Biochemist: The target is a LysR family helix-turn-helix regulatory protein from Actinomycetes: MTRPSIEQLRIFLAVYRLGSINKAALEIGLSQPTVTAQLRSLEKALGHQLFLRGPRGVRPTAAAEKLADGAGPLVAELEEFLRTAAVEYAG

The starting binder is an antibody Fv, numbered sequentially along each chain: VH: EVKLVESGGDLVKPGGSLKLSCAASGFKVRRYRMSWVRQTPDKRLEWVATIYPLRSSTYYPDSVKGRFTISRDNAKNTLYLQMSSLKSEDTAMYYCARLRYGKGYTFNYWGQGTTVTVSS VL: DIELTQSPSSLTVTAGEKVTMSCKSSQSLLDEISDNNFLTWYQQKPGQPPKLLIYWADFRYSGVPDRFTGSGSGRDFTLTISSVQAEDLAVYYCQNAFTPSPTFGAGTKLELK

In silico complex, binder last:
Amino acid sequence: MTRPSIEQLRIFLAVYRLGSINKAALEIGLSQPTVTAQLRSLEKALGHQLFLRGPRGVRPTAAAEKLADGAGPLVAELEEFLRTAAVEYAG
Amino acid sequence: EVKLVESGGDLVKPGGSLKLSCAASGFKVRRYRMSWVRQTPDKRLEWVATIYPLRSSTYYPDSVKGRFTISRDNAKNTLYLQMSSLKSEDTAMYYCARLRYGKGYTFNYWGQGTTVTVSS
Amino acid sequence: DIELTQSPSSLTVTAGEKVTMSCKSSQSLLDEISDNNFLTWYQQKPGQPPKLLIYWADFRYSGVPDRFTGSGSGRDFTLTISSVQAEDLAVYYCQNAFTPSPTFGAGTKLELK
């Protein structure tokens, strides 16, 4: 059983924010094929398609809207915690 | 099952004060950008306040800055709008709204609204 | 502030007809990072709060019927309803979603004959 990873979620959220696999790949620093493969793996793990063809790349499905709505703020909170921890625990 | 329920709308005299509440369920208000948007009797929509998650910065248009304060109580999962020095042009239906995750300032959830009437 | 001008102010049509309505912005709403136009369309039925239809000018929100199509770029935007149905009786608002000070158009009222 394949489990979703936090890295796959970060990749998903970048594609969701930008509406483009290409632009998300540039933002994250990964190749387009790597982003596509990670999205397909995440879709397989969740049992739902997340993106369809859209006006300038991709558009989110209902499942993607729900995932981003729940996961986006949580990832942002985790990233803020890590930023604060880097300052607080820097030795 | 996101739900937003506003309360506290009332009839007040010019110069008066009023505090609106928005009870939220299905999500934690501390994690989302939240706003108040009002609809005046002529059906125009006007944004009046936003509070950001995490560091809780707040933003207002010039028309209400210094008179209105947006805040939240995370334990009660409730958003507030404190209004003071009320004017007749503040008469409106006040909606609590949640911004969509992502770039931009799009409101994907709205409450049913609470009516504020400012009249002599 | 960014001003939005909606036209026409009202439309009266027969069910099944195609309608278009316009929203013109005083400034470009193009986000150069994402290459998306940050214009939002809302539907407000009588006695109800606004409901999200379209974001980023042409992205249909979850649960919105295919007959609703957003288009345009920069400063000029259009909402199209390909075959109007009775439940589409509403006022339609466009919104500047580009700046942290969002502004709204005055609305286009859709009435059925």

Where do they meet?

Structural biologist: The heavy chain faces an acidic helical stretch, with target E65, D69, E77 and E80, and a nonpolar patch formed by target L13, Y16, A68, G72 and P73. The light chain covers a more basic region around target R17, K23, R56 and R59. All structures and outcomes here are computed predictions, with no binding measured.

Biochemist: What happens in the first round, with heavy R30→Y/R31→H/L54→N?

Structural biologist: Both arginines form salt bridges with target E77, heavy R31 also rests on target L74, and heavy L54 lies against target E77 and E80. The variant is a poorer predicted binder. Of the new residues, only the histidine holds a contact, with target P73, and the bridge from heavy R55 to target E80 disappears too. Lost charge pairing probably matters, though the changes can't be separated.

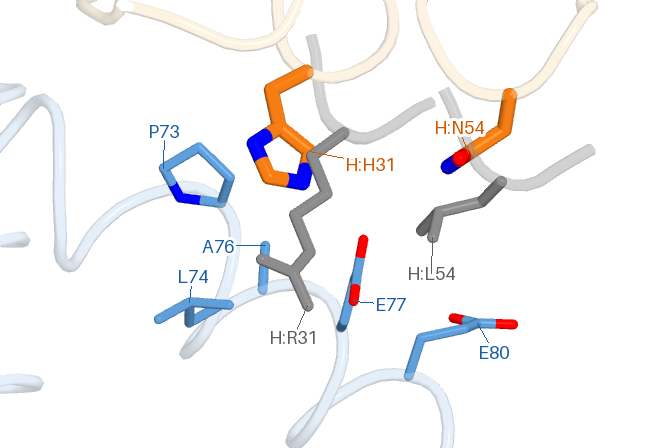
Heavy R31→H/L54→N near target P73, E77 and E80, with old side chains gray, new ones orange and target residues blue. The close-ups each come from a single predicted structure, whose polar contacts are dashed; the text counts only contacts that most of the models share.

Biochemist: Back on the starting design, what about heavy Y105→F with light A97→G?

Structural biologist: Neither residue has a lasting contact with the target. The pair is predicted to be harmless but no help, and isn't kept. The replacements don't engage the target either, which may explain it.

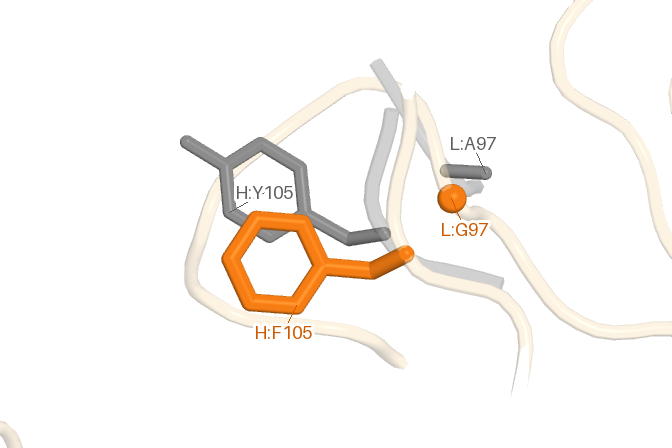
Heavy Y105→F and light A97→G, with no target residue near enough to draw.

Biochemist: And heavy Y101→H alone?

Structural biologist: This CDR-H3 tyrosine spans the nonpolar patch, from target L13 and Y16 across to A68, G72 and P73. Predicted binding is weaker. Histidine makes a backbone hydrogen bond to target Y16 but stays packed against only G72, suggesting that a smaller, more polar ring covers the patch poorly.

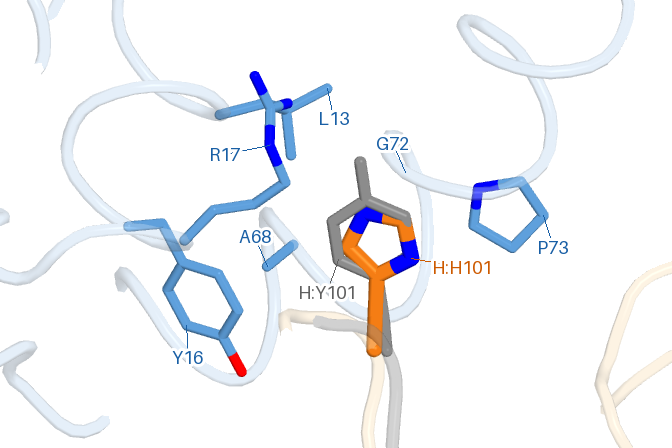
Heavy Y101→H among target L13, Y16, A68, G72 and P73.

Biochemist: How does light D35→K/W56→F fare?

Structural biologist: Light D35 has a backbone hydrogen bond to target R56, and light W56 leans on target R17. Predicted affinity is far lower. No reliable placement of the binder emerges, so contacts can't explain it. Lysine near a target arginine might be repelled, but the smaller ring could also be responsible.

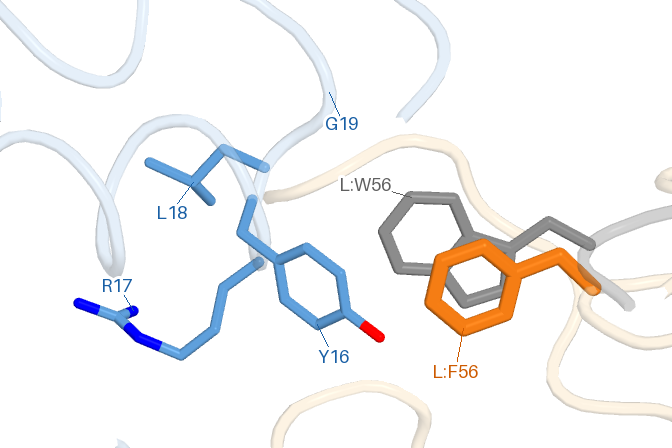
Light W56→F beside target Y16, R17 and L18.

Biochemist: What does heavy Y32→D do?

Structural biologist: The tyrosine hydrogen-bonds to the backbone of target D69 and sits against P73. The change is disfavored by the calculation. Aspartate only grazes target P73, and several neighboring contacts rearrange. A likely cost is placing a negative charge beside target D69.

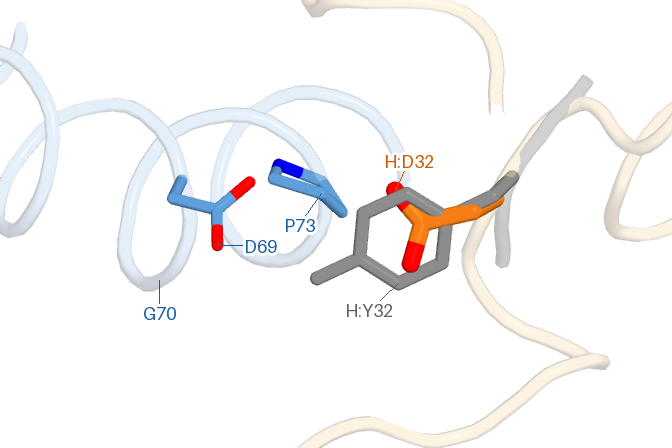
Heavy Y32→D beside target D69, G70 and P73.

Biochemist: What about light I33→E/F59→L?

Structural biologist: Light I33 just brushes target L18 and K23, while light F59 rests on target R59 and P60. Predicted binding is stronger, making this the best design so far. Glutamate settles against target L18 and makes a backbone hydrogen bond to K23. Leucine keeps the ring's partners, and light D58 gains a salt bridge to target R59, though some packing elsewhere is lost. A closer fit to the basic region may be the reason, with neither change isolated.

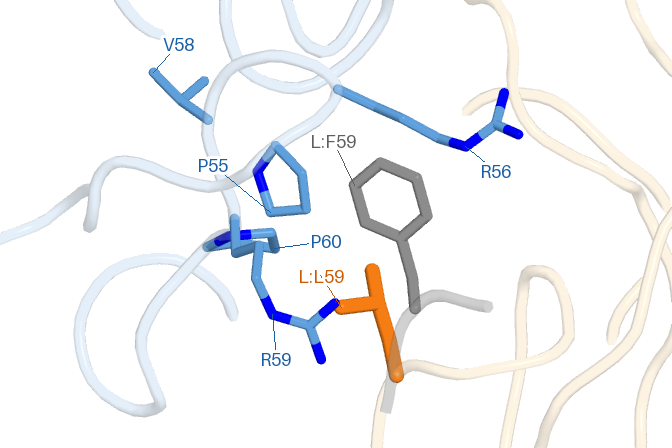
Light F59→L near target R56, R59 and P60.

Biochemist: With those carried forward, how about heavy R31→Q plus light D35→Y/L59→P?

Structural biologist: Heavy R31 bridges to target E77 and touches L74. Light D35 has glancing contact with target K23 and R56, and light L59 meets target R59 and P60. This is a much poorer predicted binder, with no dependable arrangement to inspect. Losing the arginine's charge or constraining the loop with proline could contribute, but that is conjecture.

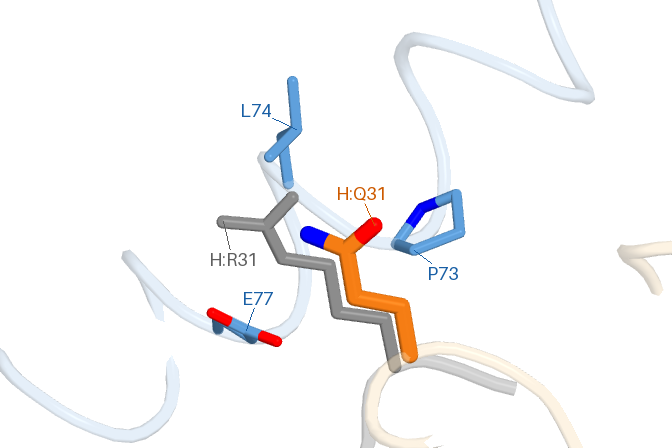
Heavy R31→Q near target P73, L74 and E77.

Biochemist: And heavy Y101→R with light D35→N/Y61→T?

Structural biologist: Heavy Y101 covers the nonpolar patch. Light D35 skims target K23 and R56, as light Y61 does target E65. The calculation strongly disfavors the combination. The binder shifts, leaving the arginine against only target P73, the asparagine against target R56 and the threonine without a steady partner. Heavy R31 and L54 lose packing as well. Uncovering the patch is one plausible cause.

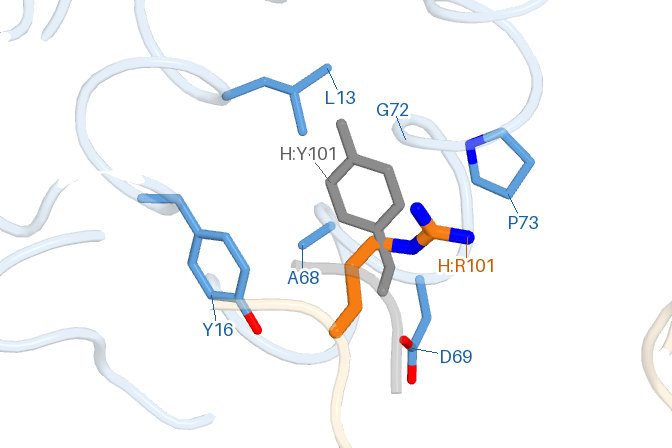
Heavy Y101→R among target L13, Y16, D69 and P73.

Biochemist: What about heavy R31→N by itself?

Structural biologist: The arginine lies along target L74 and E77 and pairs with the latter's charge. Predicted affinity is much lower. Asparagine touches only target P73. This single change suggests that the position needs length and positive charge, even with heavy R30 next door.

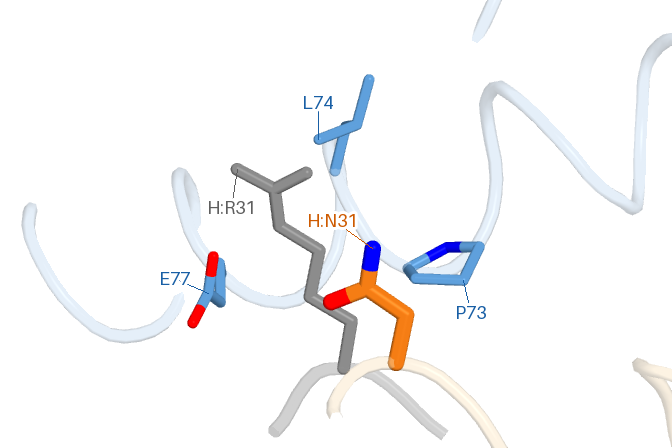
Heavy R31→N beside target P73, L74 and E77.

Biochemist: How does a round of heavy Y32→H/Y101→W and light N36→R turn out?

Structural biologist: Heavy Y32 contacts target D69 and P73, heavy Y101 occupies the patch, and light N36 currently has no steady partner. The result is a better predicted binder, and all three changes are kept. Tryptophan covers the same patch, arginine hydrogen-bonds to the backbone of target Y16, and histidine only brushes target D69 and P73. The broader ring or the new hydrogen bond could account for the gain.

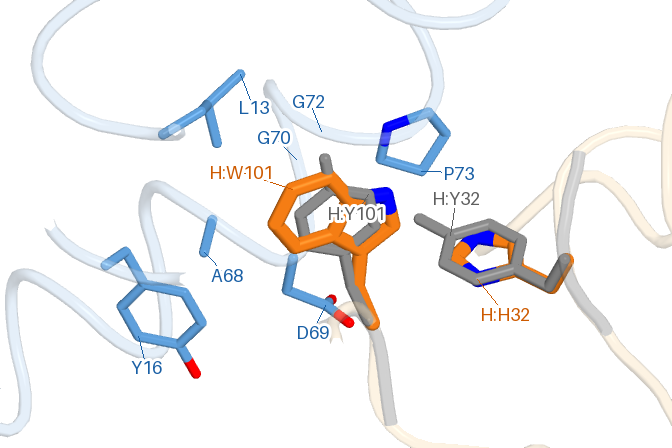
Heavy Y32→H/Y101→W with target L13, Y16, A68, D69 and P73.

Biochemist: And heavy K103→P?

Structural biologist: This CDR-H3 lysine scarcely reaches target R17. The change is predicted to be helpful and joins the best design so far. Proline nestles against that arginine, with other contacts unchanged. It removes a positive charge near another and may also steady the loop.

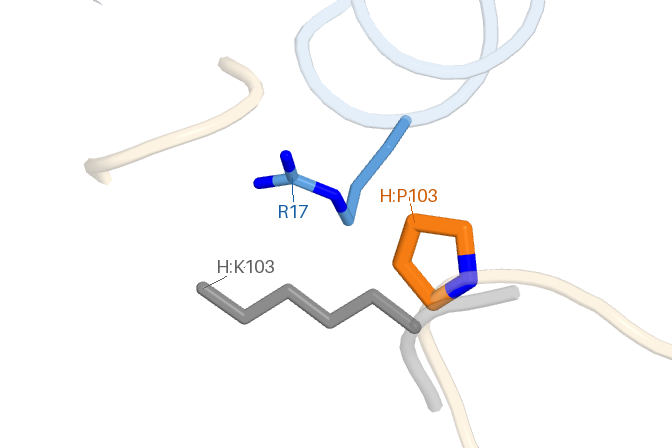
Heavy K103→P beside target R17.

Biochemist: What happens with heavy W101→Q?

Structural biologist: The tryptophan lies across the whole nonpolar patch. Predicted binding becomes far weaker. Glutamine makes a backbone hydrogen bond to target Y16 and touches A68, D69 and P73, but gives up packing with L13, Y16 and G72. As with histidine, a polar contact apparently can't replace a broad aromatic face.

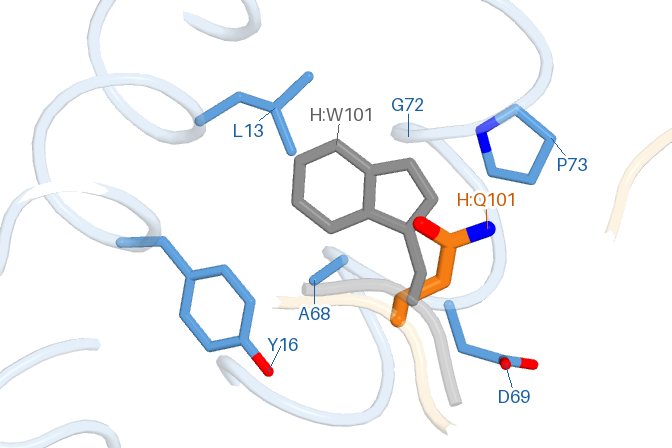
Heavy W101→Q among target L13, Y16, A68, G72 and P73.

Biochemist: How about heavy P103→L with light Y61→K?

Structural biologist: The proline rests on target R17, and the tyrosine now lies against target E65. Together the changes are predicted to be very harmful. Leucine still meets target R17, while lysine hardly touches target E65 despite its opposite charge. These modest differences don't explain so large a drop, although lost loop rigidity might contribute.

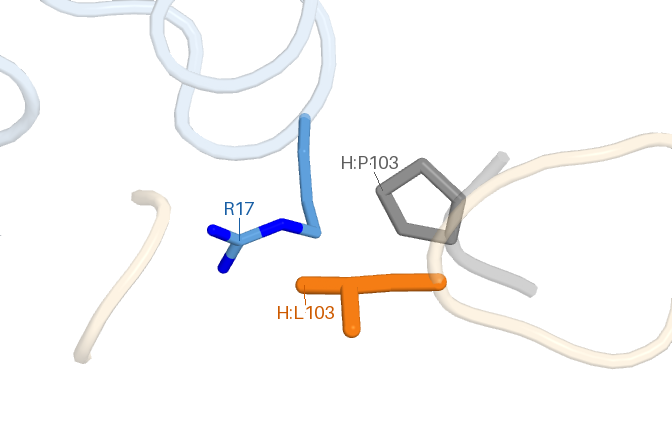
Heavy P103→L beside target R17.

Biochemist: And heavy L54→R/N108→Y with light L59→G?

Structural biologist: Heavy L54 sits against target E77 and E80, heavy N108 grazes target D69, and light L59 touches target P60. Predicted affinity is lower. Arginine contacts target E80 without forming a salt bridge, tyrosine hydrogen-bonds to target E65, and glycine merely skims target R59. Losing the leucines' packing may outweigh the added bond.

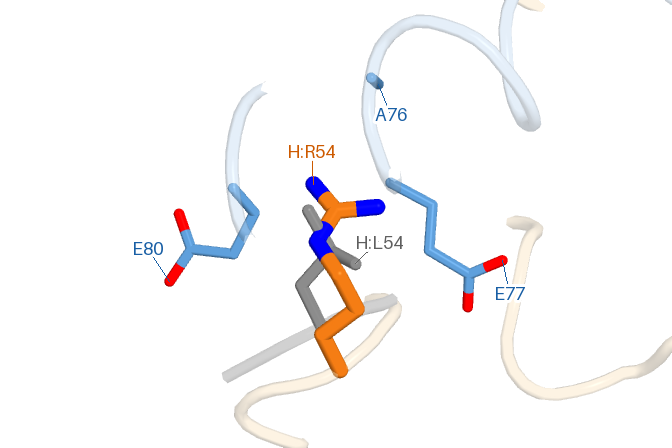
Heavy L54→R near target A76, E77 and E80.

Biochemist: What does light D35→F do?

Structural biologist: In the best design so far, that aspartate forms a salt bridge with target R56. Predicted binding is about the same, and the aspartate stays. Phenylalanine only brushes that arginine, while light D58 gains a backbone hydrogen bond to target R59. The bridge seems dispensable, or its loss is offset.

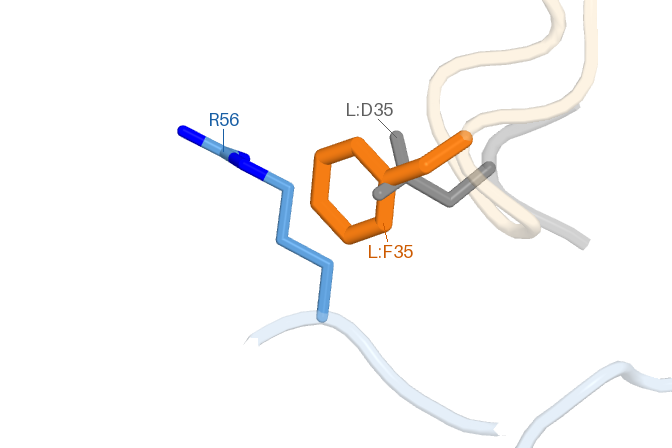
Light D35→F beside target R56.

Biochemist: And light N37→Q?

Structural biologist: The asparagine makes marginal contact with target R56. Predicted affinity is essentially unchanged, so the change isn't kept. Glutamine's contact is equally faint, so the extra length seems to add nothing.

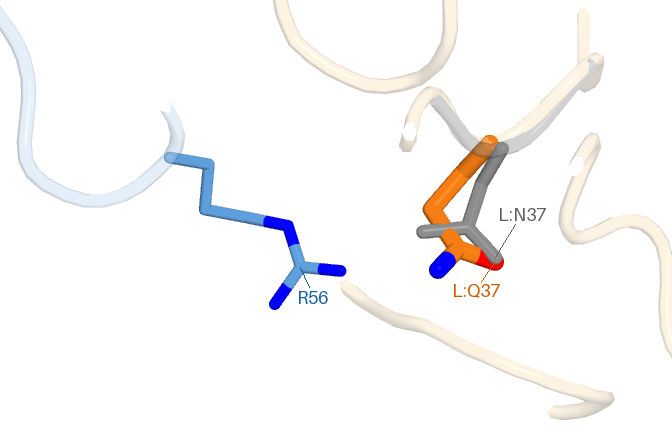
Light N37→Q beside target R56.

Biochemist: What about heavy L54→Y with light S34→G?

Structural biologist: The leucine lies against target E77 and E80, and the serine against target L18. The calculation disfavors this pair. Tyrosine retains only target E80, and glycine has no lasting contact. Light E33 also loses its packing on target L18, and light D58 replaces light D35 in the bridge to target R56. Reduced packing on either chain could be the cause.

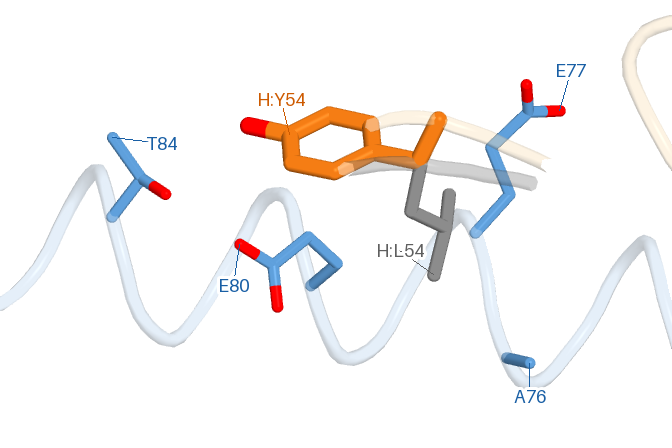
Heavy L54→Y near target E77, E80 and T84.

Biochemist: Which design comes out best overall?

Structural biologist: The one carrying heavy Y32→H/Y101→W/K103→P and light I33→E/N36→R/F59→L. It is a far better predicted binder than the start, with a confidently modelled interface. Its sequence is: VH: EVKLVESGGDLVKPGGSLKLSCAASGFKVRRHRMSWVRQTPDKRLEWVATIYPLRSSTYYPDSVKGRFTISRDNAKNTLYLQMSSLKSEDTAMYYCARLRWGPGYTFNYWGQGTTVTVSS VL: DIELTQSPSSLTVTAGEKVTMSCKSSQSLLDEESDRNFLTWYQQKPGQPPKLLIYWADLRYSGVPDRFTGSGSGRDFTLTISSVQAEDLAVYYCQNAFTPSPTFGAGTKLELK

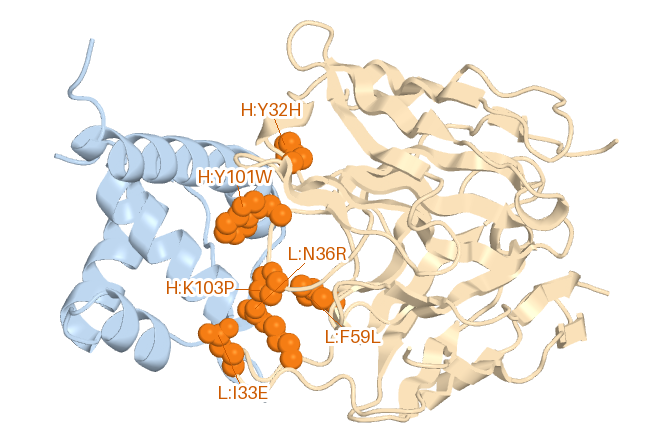
The final complex, with the target pale blue, the binder pale orange and side chains that differ from the start as orange spheres.

Biochemist: So what does this target want from a binder?

Structural biologist: The predictions favor a large aromatic residue at heavy 101 over the nonpolar patch, arginine at heavy 31 reaching target E77, and proline at heavy 103 against target R17. Single changes support each of those. Heavy R30, R55 and R98 add salt bridges along the acidic helix, to target E77, E80 and D69 respectively.

Combined changes give less certain support to leucine packing at heavy 54 and light 59, tyrosine at light 61 against target E65, glutamate at light 33 near target L18 and K23, and arginine at light 36 reaching the target backbone at Y16 and R17.

The predictions argue against smaller polar or charged residues at heavy 101, shorter neutral ones at heavy 31, and aspartate at heavy 32 beside target D69. Opposite charge alone also seems a poor guide, since neither arginine at heavy 54 nor lysine at light 61 forms a salt bridge with the nearby target glutamates.